The binder covers a surface of a YaaR family protein from Thermicanus where helices present hydrophobic side chains among charged ones, together with the target's N-terminal tail. The binder is a 63-residue miniprotein with three helices.

Target sequence: MIEIVKHREAILQMKISRGSQKKEITSSFSLRTVRSSNGPAFDDLLEEKEEEQGARRLKSLLAEIEDQGGKLTLTRTLEDLNRYKKLVREFLDEALSQALRVEERVGSTYRGRMKVYRLVEEIDIHLARLTEEILRNQSEGLVLLEEIGEIKGLLINYFV

Starting binder: DPELRELLEQLIKTVRYLTGRPLEEVRREFERAIEELIREGLSEDEAIEAVMAEAERRIRDRR

Predicted starting complex, target first:
């Protein structure tokens, strides 16, 4: 991801694809053909399996986040904070991957993509507040619990 | 055009979060890639969309 520049060939390939996109499609025939060709039913099944595995992974990560959140509330250490942040990042990495696949399938929209990216920003803000509370060491467990609850609510709202 | 730039800024922040790299380093990578495509003949909006699409593809594929 940090190597967008190294993927210059992929960017140039997208420039070629953009040119093809400007060619007028003469009919909707390709949509129906893709759905009924020798590949579509098999591809649909594989995609369903991947979505089920992704949902199970997100559920597992959420459980780990909840457990680590509980530990963090008790220990209030930077070590447990970093473990919590790592789990949240792993969750969001998987969730963003899934969300962007959905956007690609249904036709990407600015509003849909913006919603996903704003969710990430909001979670990052709560993580920063959590970090500040632990560094201040003011010993108010309710504040930590409150921030952890906000983060959990945001993660769950993505899947409701 | 303004919506596209807002979306670009949010994507840059998301990439910064996922990679843990400094925001200005991530921003510079995006800007440099956009400038290069403009030099190759794309409009500013076309270049922004192309770079964003590549970044989003990598997030989607988790690389």

All structures and effects here are computed predictions of the interface, not measurements. Each candidate carries substitutions in the binder and is compared with the incumbent, the best design so far.

Relative to the starting design, is the A53T/R60S candidate a tighter or a looser binder?

Prediction: Much looser, with no reliable pose. In helix 3, binder A53 has no steady contact, but R60 lies along target L100 and R101 and forms a salt bridge with E104. Serine probably lacks that reach, though either substitution could be responsible.

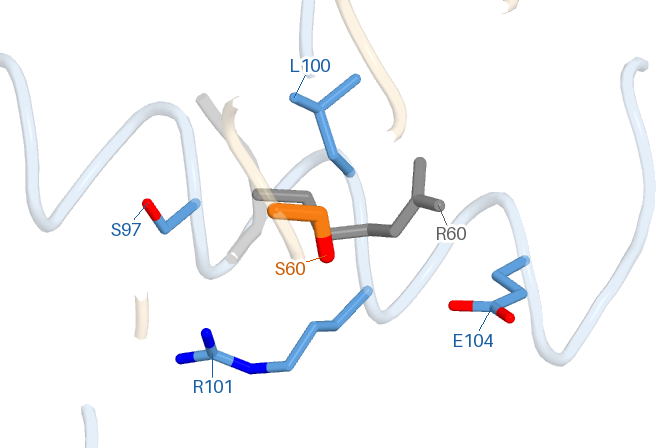
R60S near target S97, L100, R101 and E104, with the old side chain gray, the new one orange and target residues blue. Throughout, dashed lines are the polar contacts of just the one model drawn; some don't hold up in repeat predictions, and the text doesn't count them.

What is your best estimate: does E6K with E54R strengthen, weaken or preserve binding?

Prediction: Weakens it. In helix 1, binder E6 pairs with target R118 and touches M114; in helix 3, E54 rests against target M14. Neither replacement keeps a steady contact, and the pose shifts. Reversing both charges may suit these arginine-bearing surfaces poorly.

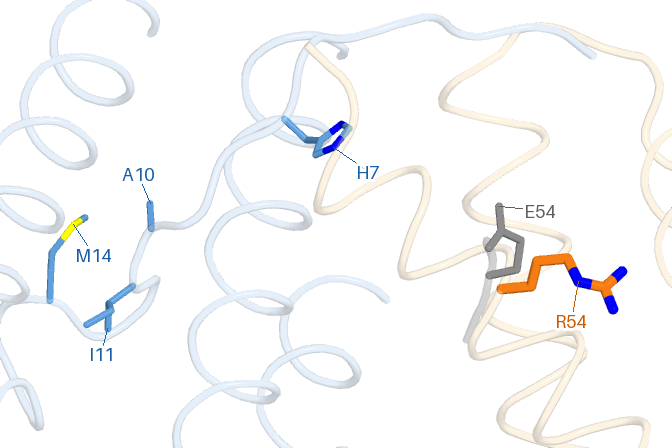
E54R near target H7, A10, I11 and M14.

Would dropping Y17F/R60M from the panel mean missing a better binder?

Prediction: No, it binds about the same. In helix 1, phenylalanine keeps the tyrosine's contacts with target R89, L92, V120, D124 and L127, and a backbone hydrogen bond to R89 appears. Methionine preserves the packing of binder R60 without its salt bridge. Both the hydroxyl and the charge seem dispensable, unless their effects cancel.

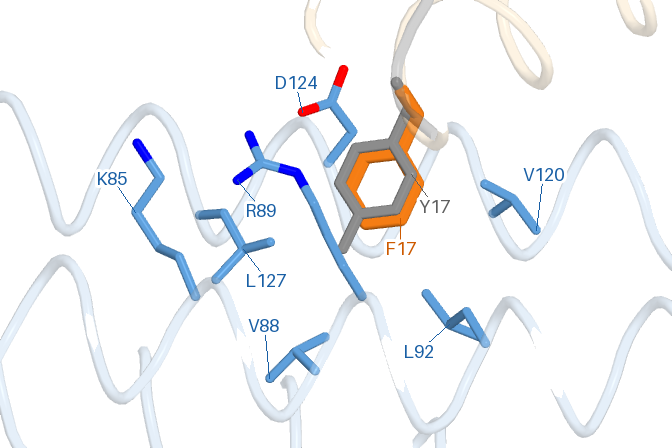
Y17F among target R89, L92, V120, D124 and L127.

Is L7I/L11N tighter or looser than the incumbent?

Prediction: Far looser; the model cannot place it with confidence. Both helix 1 leucines lean on target Y117, and L7 also reaches target Y110, R113 and M114. Polar asparagine is plausibly a poor cover for an aromatic ring, but its effect is not separated from the isoleucine's.

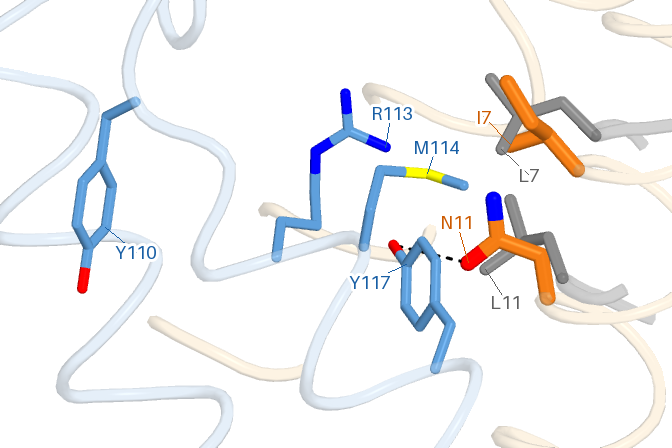
L7I and L11N near target Y110, R113, M114 and Y117.

Would you expect Q10F with R60T to strengthen, weaken or preserve binding?

Prediction: Weakens it greatly. Binder F10 reaches target Y117 but gives up the glutamine's contact with R118 and hydrogen bond to E121. Threonine only grazes the patch that binder R60 covers, and binder E6 loses its salt bridge. The ring may be too bulky, the threonine too short, or both.

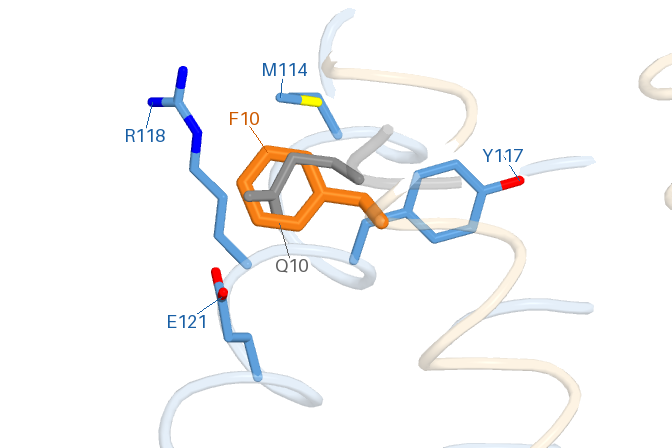
Q10F beside target M114, Y117, R118 and E121.

If Y17W/E36L is set aside, is a better binder lost?

Prediction: No, binding declines sharply. Tryptophan hydrogen-bonds to target D124 but trades L92 for K85. In helix 2, leucine cannot keep the salt bridge from binder E36 to target R8 and touches A10 instead. The pose shifts, perhaps because the larger ring fits badly or the charged anchor is gone.

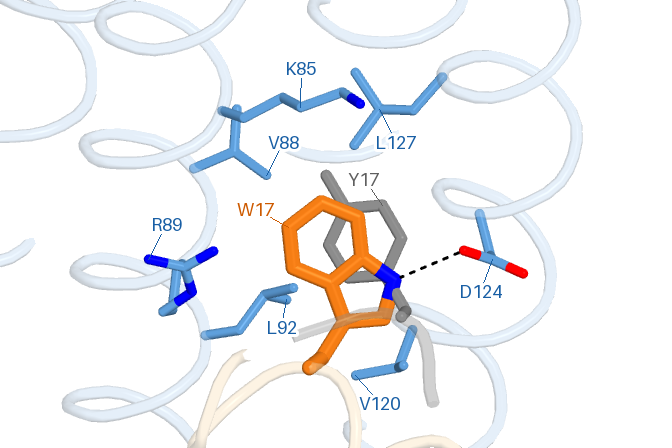
Y17W among target K85, R89, L92, V120, D124 and L127.

Does E6A/R58F bind more tightly or more loosely than the incumbent?

Prediction: Much more loosely. Alanine loses the salt bridge to target R118 and hardly reaches M114, while position 58, in helix 3, moves from target H7 to I2. Binder E46 and R62 lose salt bridges too, but they also do so in the neutral Y17F/R60M candidate, so that seems an unlikely explanation.

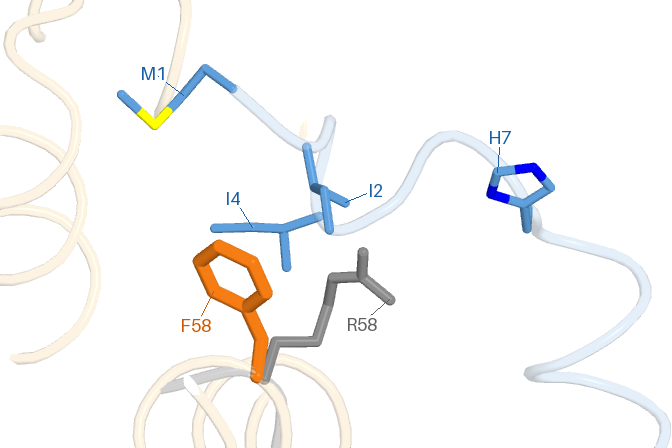
R58F near target M1, I2, I4 and H7.

By your estimate, does T14Q with L42P strengthen, weaken or preserve binding?

Prediction: Weakens it severely, leaving no dependable pose. Binder T14, in helix 1, sits against target Y117 and V120, where a longer side chain may not fit. Binder L42 touches target K15 from a loop that proline could distort.

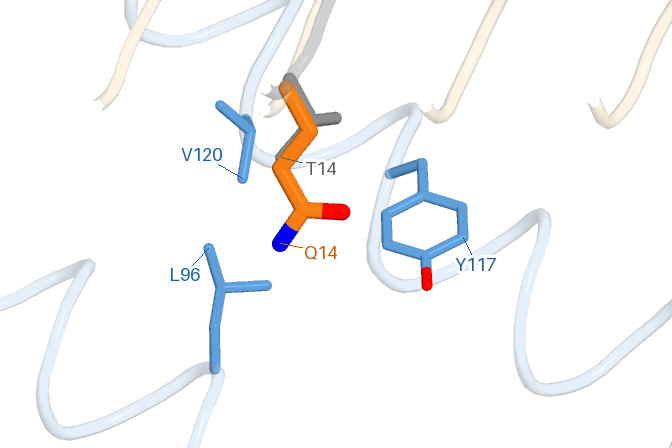
T14Q, laid onto the earlier design's pose, near target L96, Y117 and V120.

Would leaving out Q10L/Y17F mean missing a better binder?

Prediction: Yes, it binds better and becomes the incumbent. Binder L10 gives up the hydrogen bond to target E121 but packs against M114, Y117 and R118, while F17 keeps the tyrosine's neighbors. Elsewhere, binder E29 and A55 meet the target's tail, and E49 hydrogen-bonds to target Y110. Since Y17F also occurs in a neutral candidate, leucine's hydrophobic fit is the likelier cause, though it is not isolated.

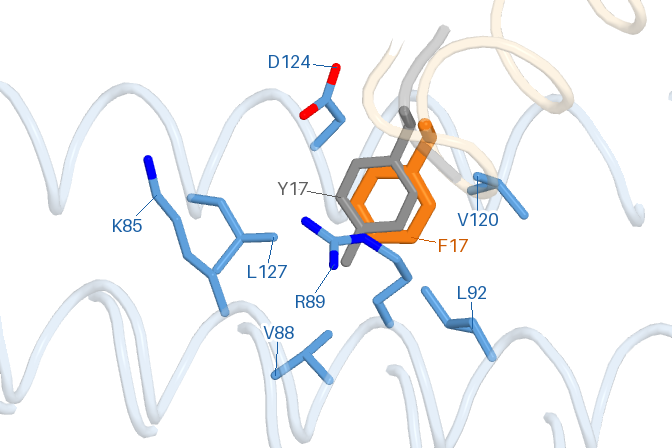
Y17F among target R89, L92, V120, D124 and L127.

Relative to this incumbent, is L10E/E49F tighter or looser?

Prediction: Far looser. Binder E10 loses target Y117 and brings a negative charge close to E121, which probably repels it. In helix 3, F49 loses the hydrogen bond to target Y110 and finds no steady replacement.

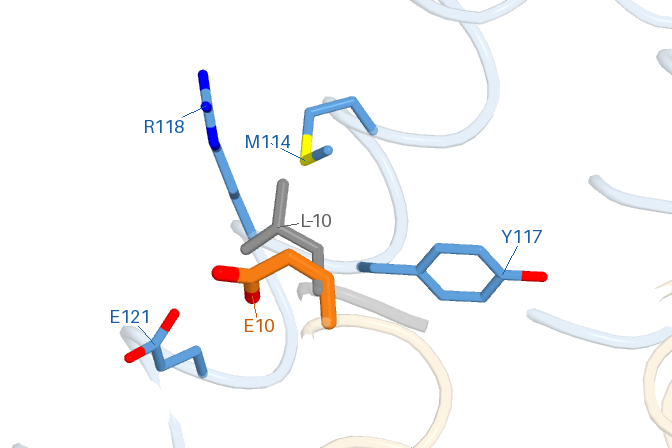
L10E beside target M114, Y117, R118 and E121.

Do P2R, G20E and R58Q together strengthen, weaken or preserve binding?

Prediction: They strengthen it, and all three are carried forward. In the loop after helix 1, E20 packs against target R89 and forms a salt bridge where glycine offered no steady contact. Binder Q58 touches target I2 and hydrogen-bonds to the backbone of target E3, a tail the arginine only brushed. Position 2 has no steady contact either way. The new contacts plausibly help, but their shares are unknown.

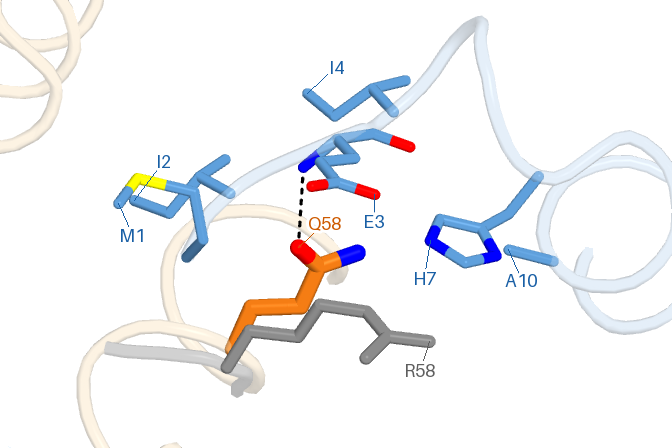
R58Q near target M1, I2, E3, I4, H7 and A10.

Suppose F17K/E20D/A55I is cut from the panel. Is a better binder missed?

Prediction: No, binding declines. Binder K17 gains a salt bridge to target D124 but loses R89, L92 and L127. Binder D20 keeps the pairing with target R89, while I55, in helix 3, loses alanine's contact with target I4. The new charge pair apparently cannot repay the lost packing.

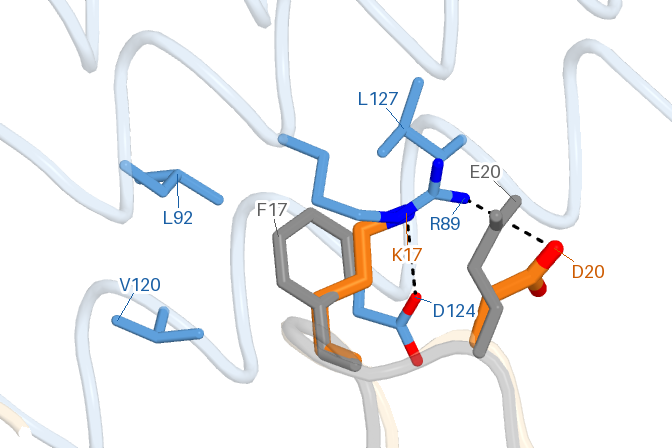
F17K and E20D near target R89, L92, V120, D124 and L127.

Is T14W/R60F a tighter or a looser binder than the incumbent?

Prediction: Much looser, and no convincing pose emerges. Tryptophan may crowd target Y117 and V120, where threonine fits. Phenylalanine cannot pair with target E104 and is more rigid than arginine or methionine. Either could be disruptive.

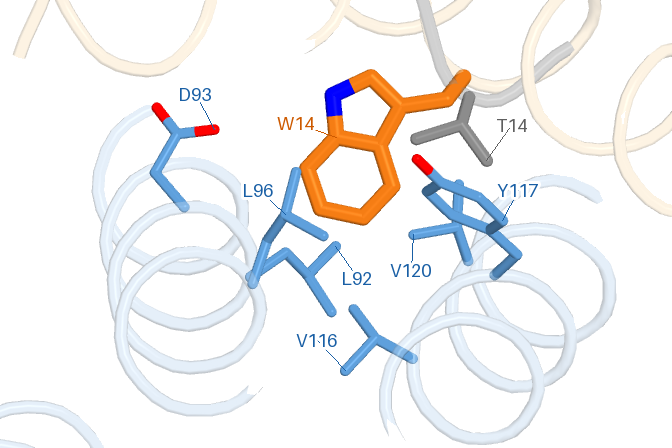
T14W near target L92, D93, L96, V116, Y117 and V120.

What would you estimate for L7V with R16S: stronger, weaker or unchanged binding?

Prediction: Stronger, and both join the incumbent. Of the leucine's partners, binder V7 keeps only target M114, and S16 abandons the salt bridge to target D124. Meanwhile, binder L10 regains target Y117 and binder L18 reaches L92, although the start of helix 1 loses contacts. Smaller side chains may let the helix settle differently, but the contacts do not clearly explain the gain.

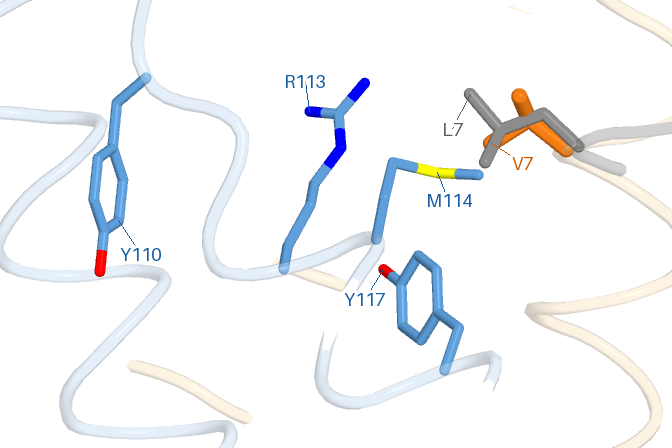
L7V near target Y110, R113, M114 and Y117.

Would skipping F30Y/R63M mean passing over a better binder?

Prediction: No, it binds about the same. In helix 2, tyrosine touches target I4 just as phenylalanine does. At the binder's C-terminus, methionine rests on target E94 and S97, whereas arginine only skims R101. The added packing brings no evident net benefit.

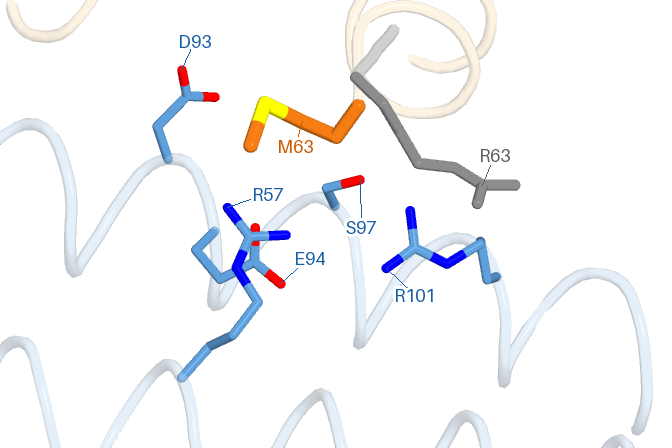
R63M near target D93, E94, S97 and R101.

Against the incumbent, is E20Q/Q58R tighter or looser?

Prediction: Neither; affinity is about equal. Binder Q20 still packs against target R89, with a hydrogen bond replacing the salt bridge. Binder R58 hydrogen-bonds to the backbone of target E3 and I4. Both sites seem to accept more than one polar side chain.

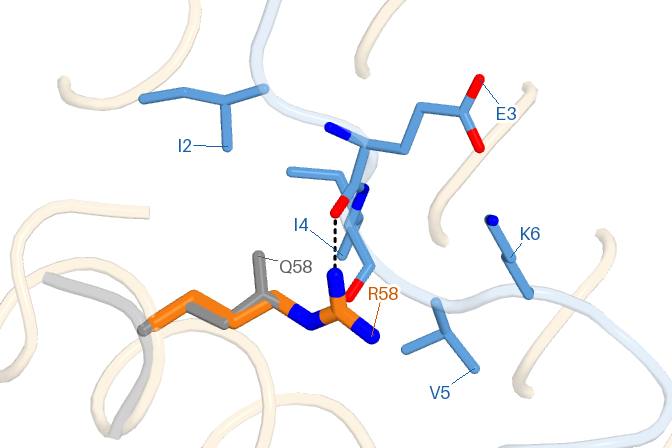
Q58R near target I2, E3, I4, V5 and K6.

The overall best design carries P2R, L7V, Q10L, R16S, Y17F, G20E and R58Q. It has a confidently modelled interface and is predicted to bind far better than the start.

Final binder: DRELREVLELLIKTVSFLTERPLEEVRREFERAIEELIREGLSEDEAIEAVMAEAERQIRDRR

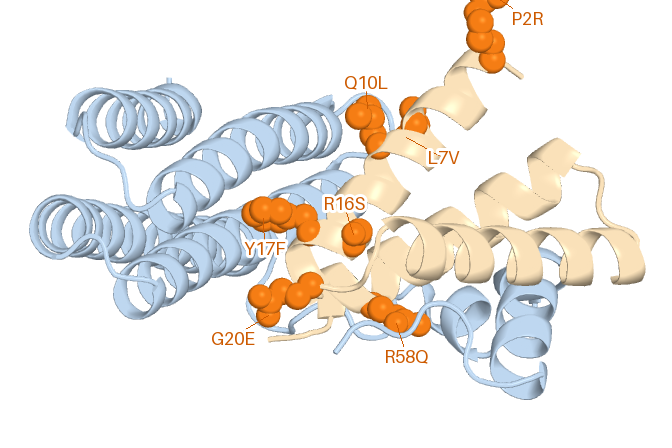
The final complex, with the target pale blue, the binder pale orange and the side chains that differ from the start as orange spheres.

The predictions favor a binder whose first helix covers the target's hydrophobic patch with moderately sized side chains: valine at binder position 7 against target M114, leucines at 10 and 11 against Y117, compact threonine at 14 against Y117 and V120, and phenylalanine or tyrosine at 17 against L92, V120 and L127. Binder position 60 appears to need a long, flexible side chain along target L100 and R101.

Around that core, they favor glutamate or glutamine at binder position 20 for target R89, and a hydrogen-bond donor at 58 for the tail's backbone. The best design also keeps binder E36 and E40 opposite target R8 and K15. Its improvement despite losing a salt bridge to target D124 suggests that fit matters more than adding charge pairs.

Because substitutions come in groups, the cautions are inferences: avoid acid or a bulky ring at binder position 10, asparagine at 11, larger residues at 14, tryptophan or lysine at 17, and short or rigid side chains at 60.